The target is a helix-turn-helix transcriptional regulator from Lactococcus carnosus, or possibly one domain of it.

Target sequence: MVAKLLVAFRAVNDAALQEVDGGSLANNIRTLRLEKQVTQEILARELFVTRQAVSQWENGLRDPSIDNLIQMKEFFQVSFDRLLS

The site is largely helical and joins the start of the target's chain with a stretch near its end. The binder is a helical minibinder of 93 residues.

Starting binder: SVSIDDIDSDDMIMLFLYFLKAAQTGDPKELYKPVKEIRKKYGFSGEELIEIFKEAVEEFLEELKKEDPEGYEENKDMIDDKLDALEEAVKNQ

Folding the sequences together gives this model.
């Protein structure tokens, strides 16, 4: 639990993600989207964001907001352990 | 007495994320719904929920200090202040 609180804190508090290790959440989003068999456009529509935002998340160029993380957990139907691992 | 082990990890992480959002925006209203939902789900009093959440935050801060001392110093006072504010808000419900 505590280790995941640390991961969650870094995901939303690091003003500019260090691209050195920003890929875990980005990789998880991409993997979960592909497992759900939806396009970036469809995911973006479900989350009320642009397709460009989804692309930037999956490439580690921008972090999701807290609201986006909560929405993704609900849409993908996974634990935070899976999403943030 | 209750502990961090009495709450599901996903529920704690959700509450923590809402806590961080309230701290970033300065708006404690972000916490009202998730606090109410967790209290209803587990049957916790406000005091019990605060005890559990403070335990989790204190363990988080100890781990943050160990893993990222600079991040700890930058954030510890803000987190402590918002935790105190949360405790007062829950007491006044």
């Amino acid at each position: 639990m505590v280790a995941k609180l640390l991961v969650a804190f870094r995901a939303v508090n690091d003003a500019a993600l260090q691209e050195v290790d920003g890929g875990s959440l980005a990789n998880n989003i991409r993997t979960l989207r592909l497992e759900k068999q939806v396009t970036q456009e469809i995911l973006a529509r479900e989350l009320f964001v642009t397709r460009q935002a989804v692309s930037q998340w999956e490439n580690g160029l921008r972090d999701p907001s807290i609201d986006n993380l909560i929405q993704m957990k609900e849409f993908f139907q996974v634990s935070f352990d899976r999403l943030l691992s | 007495s209750v502990s961090i082990d009495d709450i599901d990890s996903d529920d704690m992480i959700m509450l923590f994320l809402y806590f961080l959002k309230a701290a970033q925006t300065g708006d404690p209203k972000e916490l009202y719904k998730p606090v109410k939902e967790i209290r209803k789900k587990y049957g916790f009093s406000g005091e019990e929920l605060i005890e559990i959440f403070k335990e989790a935050v204190e363990e988080f801060l100890e781990e943050l200090k160990k893993e990222d001392p600079e991040g700890y110093e930058e954030n510890k006072d803000m987190i402590d202040d918002k935790l105190d504010a949360l405790e007062e808000a829950v007491k006044n419900q």

Every structure and binding outcome here is a computer prediction, not a measurement. Each round mutates the current lead, the best binder so far, and is judged against it.

## Round 1: I13V

What does I13V do in the binder's first helix, where Ile13 rests against the target's Lys4 and Phe80? It is expected to enhance affinity, and becomes the current lead. Valine keeps both partners, while binder Ser9 gains contact with target Met1 and Lys4, hydrogen bonding to the latter. The smaller side chain may let the helix settle closer.

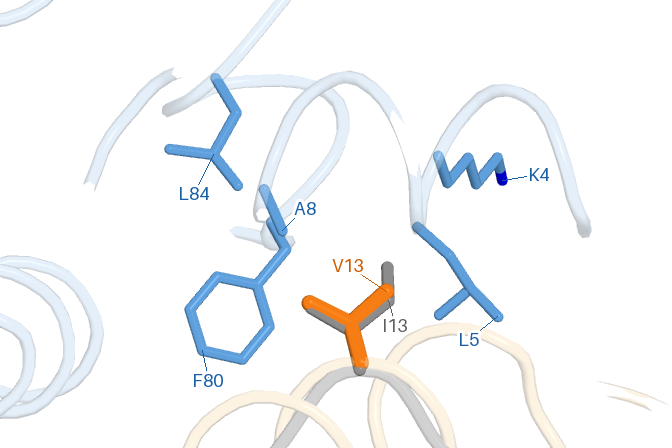
I13V near target Lys4 and Phe80, with the old side chain gray, the new one orange and target residues blue. The close-ups each come from a single predicted structure, whose polar contacts are dashed; the text goes by what most predictions agree on, which may be fewer bonds.

## Round 2: K21Q

Binder Lys21 touches target Ile66 and forms a salt bridge with Asp67, so how does K21Q fare? The mutation is expected to reduce affinity and is dropped. Glutamine still meets Ile66, and binder Leu17 gains target Val12, but the salt bridge is gone. Leaving Asp67 without a positive partner is the likely cost.

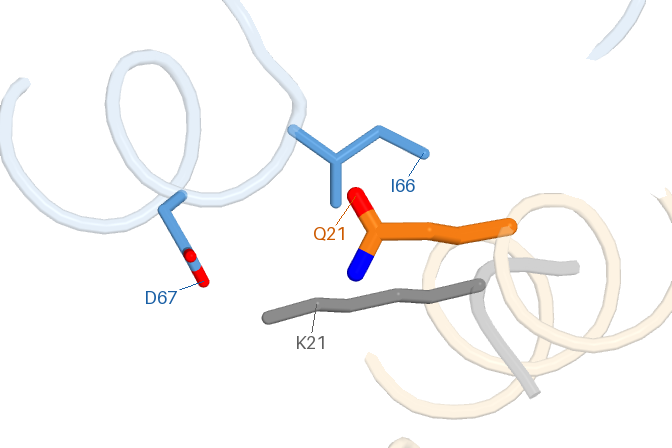
K21Q beside target Ile66 and Asp67.

## Round 3: I4L and K21Q

What if K21Q comes with I4L, at a loop residue lying against target Met1? The pair is expected to reduce affinity sharply. Leu4 only grazes Met1, the salt bridge is again lost, and binder Met12 leaves target Leu5, although binder Tyr18 gains Ile66 and a hydrogen bond to Asp67. Since K21Q alone costs less, I4L probably adds to the loss.

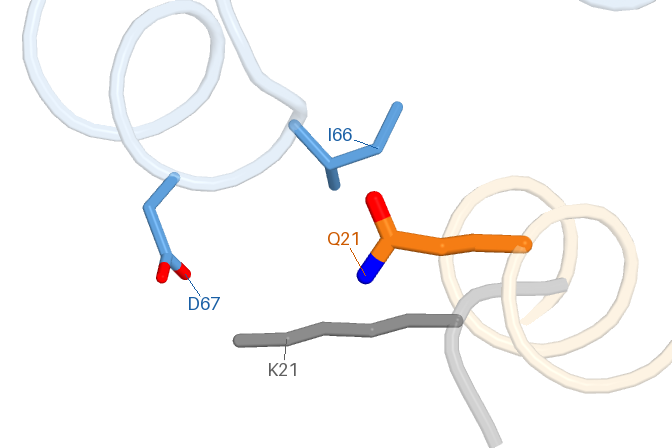
K21Q with target Ile66 and Asp67.

## Round 4: E67I

In the binder's third helix, Glu67 just brushes target Leu6 and Arg10. What comes of E67I? A large reduction in affinity is expected, even though isoleucine sits against Leu6. The contacts do not explain this well; the negative charge near Arg10, or glutamate's greater liking for helices, may matter.

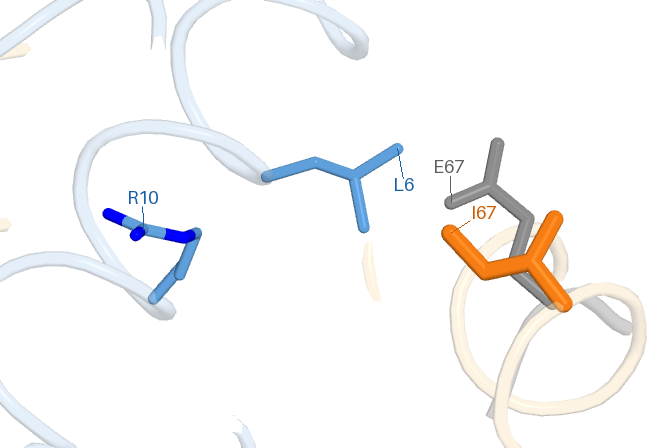
E67I near target Leu6 and Arg10.

## Round 5: I79L and K82S

How do I79L and K82S behave in the binder's fourth helix, where neither original residue holds a steady target contact? Together they are expected to enhance affinity, and both join the current lead. The new residues also stay clear of the target, and binder Met12 loses target Leu5. Contacts cannot account for the gain, which may arise within the binder's fold.

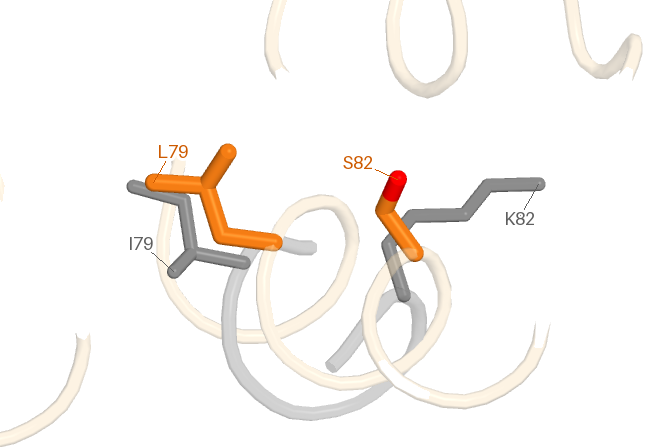
I79L and K82S, with no target residue close enough to draw.

## Round 6: Y18R, K21Q and F44W

Binder Tyr18 lies on target Ile70, Lys21 engages Ile66 and Asp67, and loop residue Phe44 is off the interface. What follows from Y18R, K21Q and F44W? The combination is expected to enhance affinity, and all three are carried forward.

Arg18 keeps Ile70 and forms a salt bridge with Asp67, while Gln21 keeps Ile66 and hydrogen bonds to Asp67. Trp44 stays off the target. Binder Leu17 gains target Ala8, and Val13 loses Lys4. Arginine plausibly supplies the charge that K21Q removes, which would explain the contrast with round 2, though neither Y18R nor F44W is tested alone.

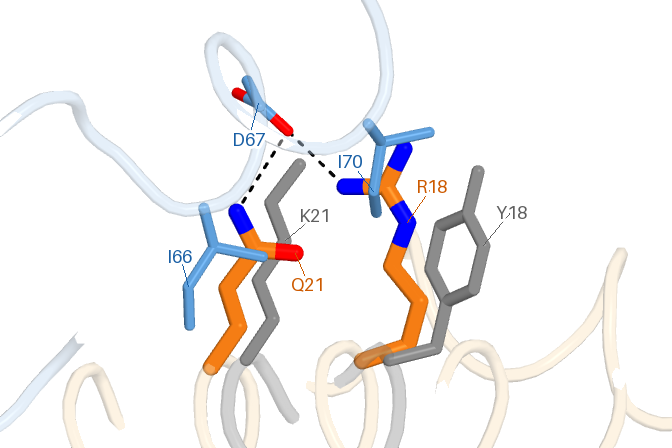
K21Q and Y18R with target Ile66, Asp67 and Ile70.

## Round 7: Q21N and F60Q

What happens with Q21N and F60Q, given that binder Gln21 meets target Ile66 and Asp67, and Phe60 covers Leu5, Leu6 and Phe9? They are expected to reduce affinity greatly. The shorter Asn21 loses the hydrogen bond to Asp67. Gln60 touches target Val2 and Leu6 and bonds to their backbone, but gives up Leu5 and Phe9, and neighboring binder residues lose contacts too. A polar amide probably suits this hydrophobic patch poorly, though either mutation could contribute.

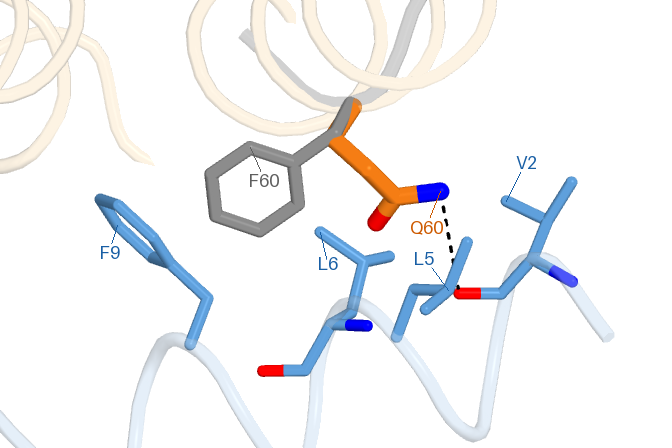
F60Q among target Val2, Leu5, Leu6 and Phe9.

## Round 8: R18N, F60M and D68E

Binder Arg18 engages target Asp67 and Ile70, Phe60 covers the hydrophobic patch, and loop residue Asp68 sits near the like charge of target Asp14. How do R18N, F60M and D68E fare? Here the prediction is a steep reduction in affinity. Met60 retains the ring's partners and Glu68 gains a salt bridge with target Arg10, but Asn18 loses Asp67 and scarcely reaches Ile70. That loss is a plausible cause, although flexible methionine may also fit less snugly than phenylalanine.

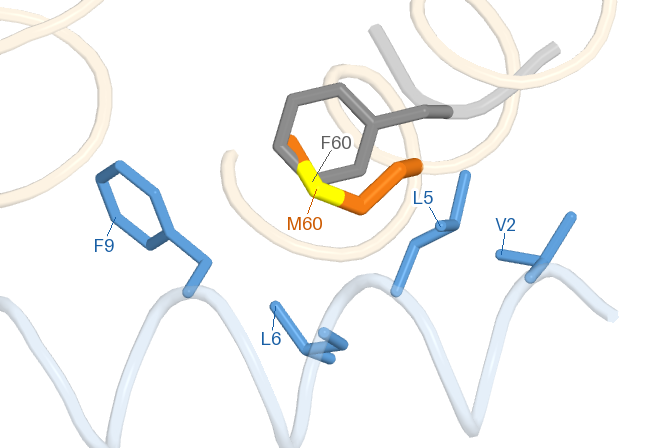
F60M among target Val2, Leu5, Leu6 and Phe9.

## Round 9: S9A, M14E and E30P

Binder Ser9 touches target Met1 and Lys4, Met14 touches Ile70 and Phe80, and Glu30 has no steady partner. What do S9A, M14E and E30P change? Affinity is expected to stay about the same, so the current lead stands. Ala9 keeps only Lys4, Pro30 remains off the interface, and Glu14 keeps methionine's partners, perhaps through the nonpolar stem of its side chain.

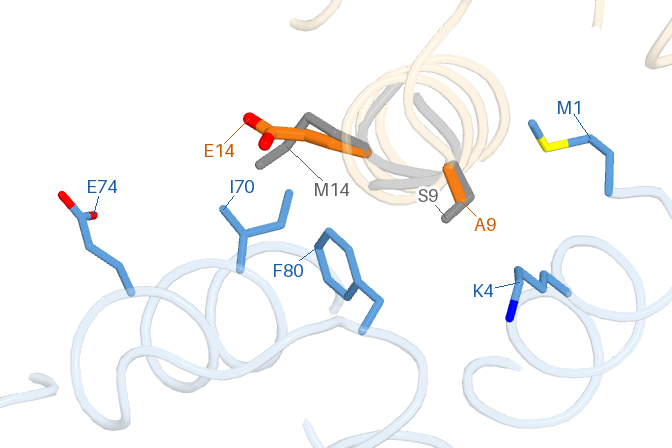
M14E and S9A with target Met1, Lys4, Ile70 and Phe80.

## Round 10: S3G

What is the effect of S3G, at a binder loop residue with no lasting target contact? Little change in affinity is expected, and it is not kept. Glycine makes no steady contact either, so any added flexibility seems unimportant.

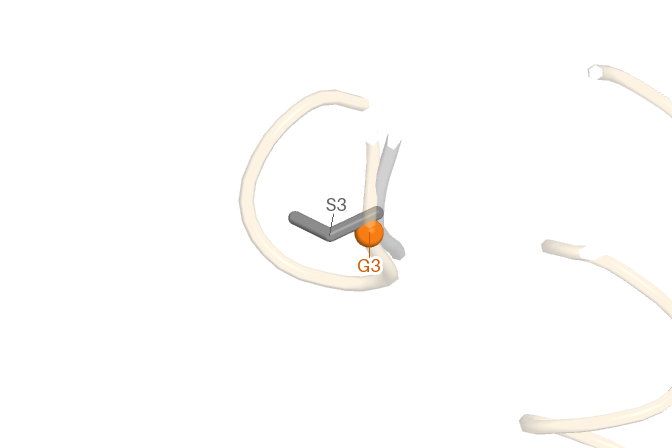
S3G, with no target residue near enough to show.

## Round 11: I7V

In the same loop, binder Ile7 lightly touches target Met1. Does I7V matter? Predicted affinity is essentially unchanged, and isoleucine stays. Valine touches Met1 just as lightly, suggesting that the removed carbon contributes little.

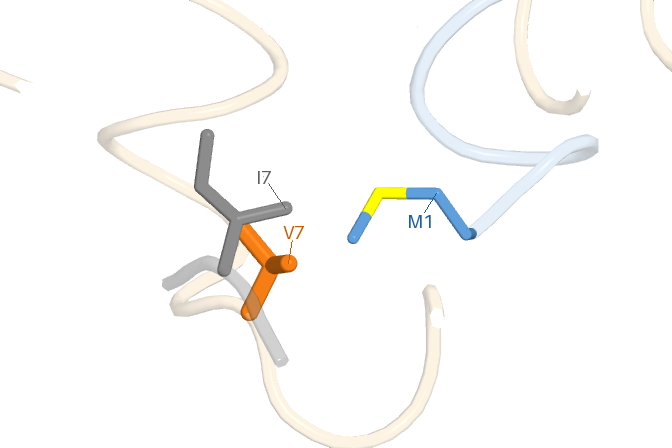
I7V beside target Met1.

## Round 12: D10L and F60L

Binder Asp10 nestles against target Lys73, Ser79 and Phe80, with a salt bridge to Lys73 and a hydrogen bond to the Phe80 backbone. What if D10L is combined with F60L, at the ring covering Leu5, Leu6 and Phe9? This is expected to reduce affinity severely. The model cannot place the binder reliably, so the new contacts are unknown. Leucine can make neither of aspartate's polar bonds and is smaller than phenylalanine, so both positions may suffer.

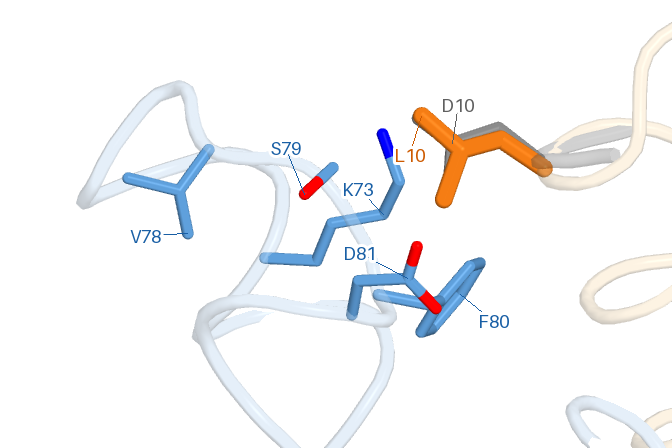
D10L, laid onto the earlier design's pose, near target Lys73, Ser79 and Phe80.

## Round 13: D10E, L17F and D68E

How about D10E, L17F and D68E, where binder Asp10 pairs with target Lys73, Leu17 touches Ala8, Ile66 and Phe80, and Asp68 lies near Asp14? Again a large reduction in affinity is expected, and the binder's placement is too uncertain to read contacts from. Glutamate may be too long for Asp10's bonding geometry, or phenylalanine too bulky for Leu17's space, but the effects cannot be separated.

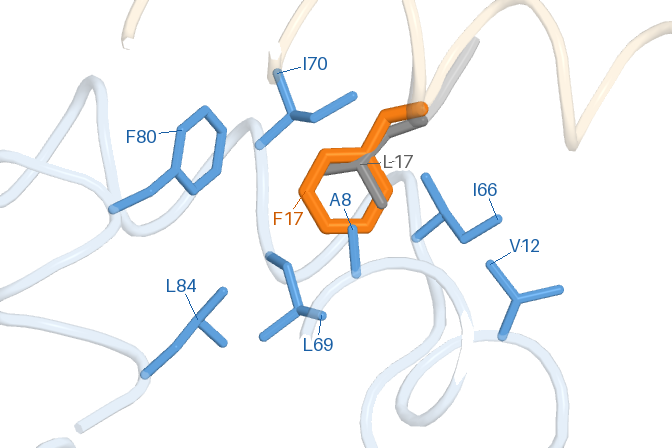
L17F among target Ala8, Val12, Ile66, Ile70 and Phe80.

## Round 14: E58K

What does the charge reversal E58K do in the binder's third helix, where Glu58 has no steady target partner? It is expected to leave affinity about level and is set aside. Lysine finds no partner either, which probably explains the indifference.

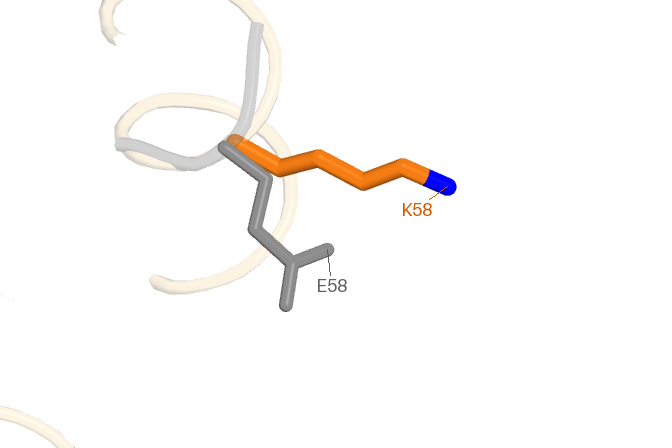
E58K, with no target residue within drawing range.

## Round 15: R39M

Arg39, in the binder's second helix, makes no regular contact with the target. How does R39M compare? No appreciable shift in affinity is predicted, and the current lead remains. Methionine likewise stays off the interface, so this charge appears dispensable.

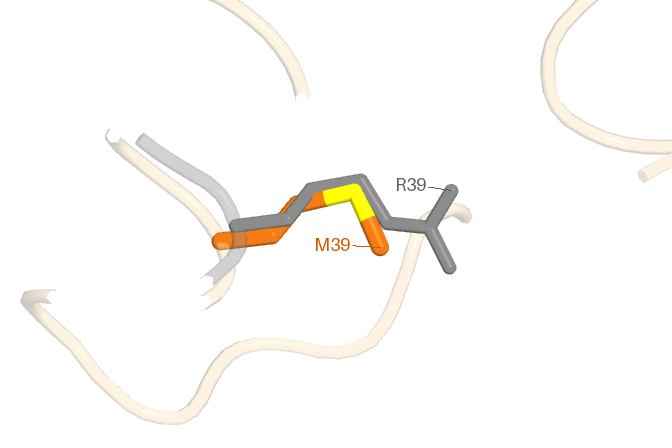
R39M, with no target residue nearby to draw.

## Round 16: S9A

What does S9A do by itself, given binder Ser9's contacts with target Met1 and Lys4? Expected affinity holds about steady, and serine is retained. Alanine keeps Lys4 and lets go of Met1, as in round 9, suggesting that neither the hydroxyl nor that Met1 contact counts for much.

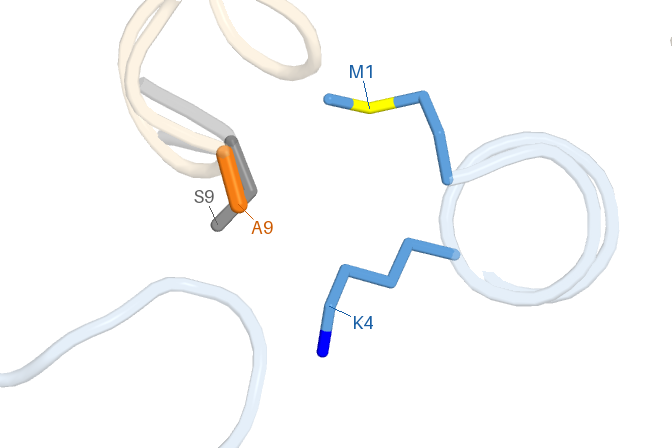
S9A beside target Met1 and Lys4.

## Round 17: F16A and R18Q

Binder Phe16 lies against target Leu5 and Phe9, while Arg18 holds Asp67 and Ile70. What results from F16A with R18Q? The pair is expected to reduce affinity substantially. Ala16 keeps only Phe9, and Gln18 has no steady contact. The binder shifts, bringing its Phe53 onto target Phe9 while its Ser9 and Leu17 lose contacts. Losing both hydrophobic bulk and a salt bridge probably unsettles the first helix.

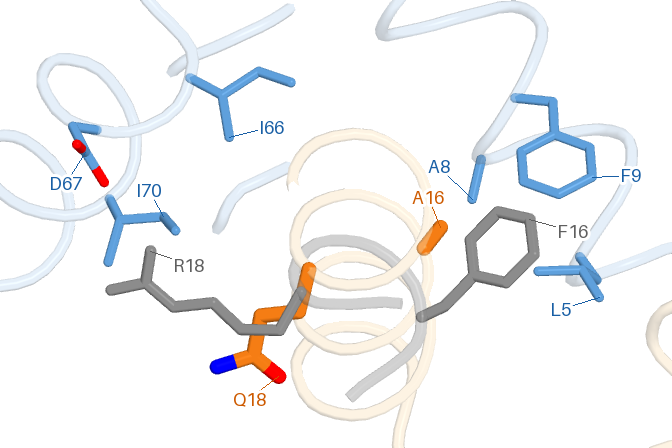
F16A and R18Q with target Leu5, Phe9, Asp67 and Ile70.

## Round 18: M12W and E59M

How do M12W and E59M fare, where binder Met12 touches target Met1 and Glu59 touches Val2? Their expected effect is a large reduction in affinity. Both new residues keep those partners, but binder Ser9 loses Met1 and Lys4. Tryptophan may crowd the start of the target's chain, though the contacts leave the size of the loss unexplained.

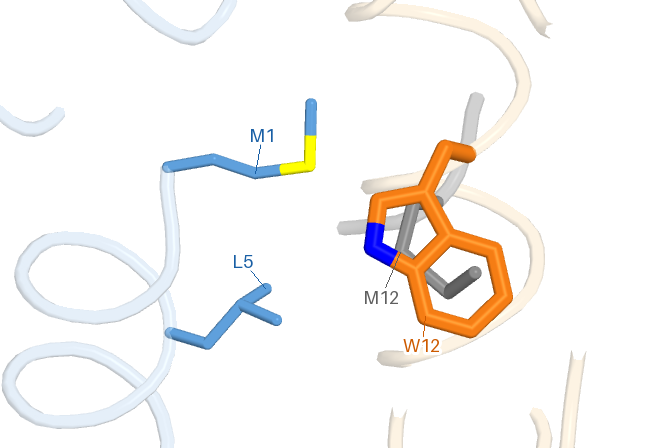
M12W near target Met1 and Leu5.

## Round 19: L20M, Q21N and E63D

Binder Leu20 meets target Phe9, Gln21 meets Ile66 and Asp67, and Glu63 meets Val2 and Leu6. What do L20M, Q21N and E63D bring? They are expected to reduce affinity heavily. Met20 keeps Phe9, but Asn21 loses the Asp67 hydrogen bond and Asp63 loses Leu6. The shortened side chains may fall out of reach of their partners, despite new contacts from binder Ser9 and Met12.

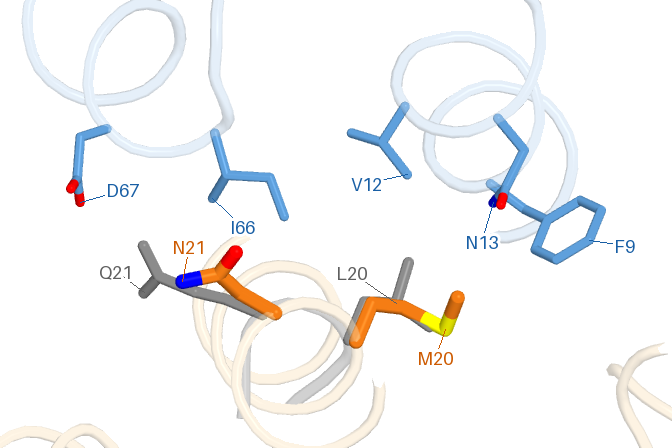
L20M and Q21N near target Phe9, Ile66 and Asp67.

## The resulting design

The best binder comes from round 6 and carries I13V, Y18R, K21Q, F44W, I79L and K82S. It is expected to enhance affinity greatly over the starting design, and its interface is modelled with confidence.

Final binder: SVSIDDIDSDDMVMLFLRFLQAAQTGDPKELYKPVKEIRKKYGWSGEELIEIFKEAVEEFLEELKKEDPEGYEENKDMLDDSLDALEEAVKNQ

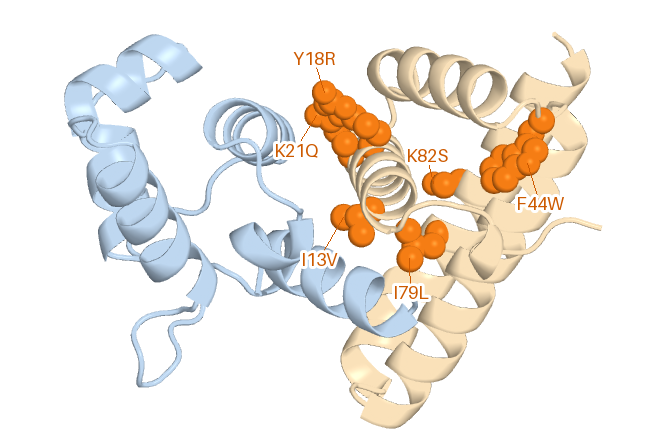
The whole final complex, with the target pale blue, the binder pale orange and side chains that differ from the start as orange spheres.

## What this target wants

The predictions favor hydrophobic side chains over the target's Leu5, Leu6 and Phe9, supplied by binder Phe16, Leu20, Phe60 and Leu64. Around target Phe80, they favor a compact valine at binder position 13, with Leu17 alongside.

Polar partners complete the fit. Binder Asp10 pairs with target Lys73 and the Phe80 backbone. Target Asp67 appears to want a positive neighbor, best provided here by binder Arg18 with a hydrogen bond from Gln21. Binder positions 3, 7, 9, 39 and 58 tolerate the substitutions tried.

The predictions argue against leaving target Asp67 without a charged partner or replacing binder Glu67 with isoleucine. They also caution against altering binder Asp10, shrinking Phe16 or Phe60, shortening Gln21 or Glu63, and enlarging Met12 or Leu17, though these warnings come from combined mutations and are less certain individually.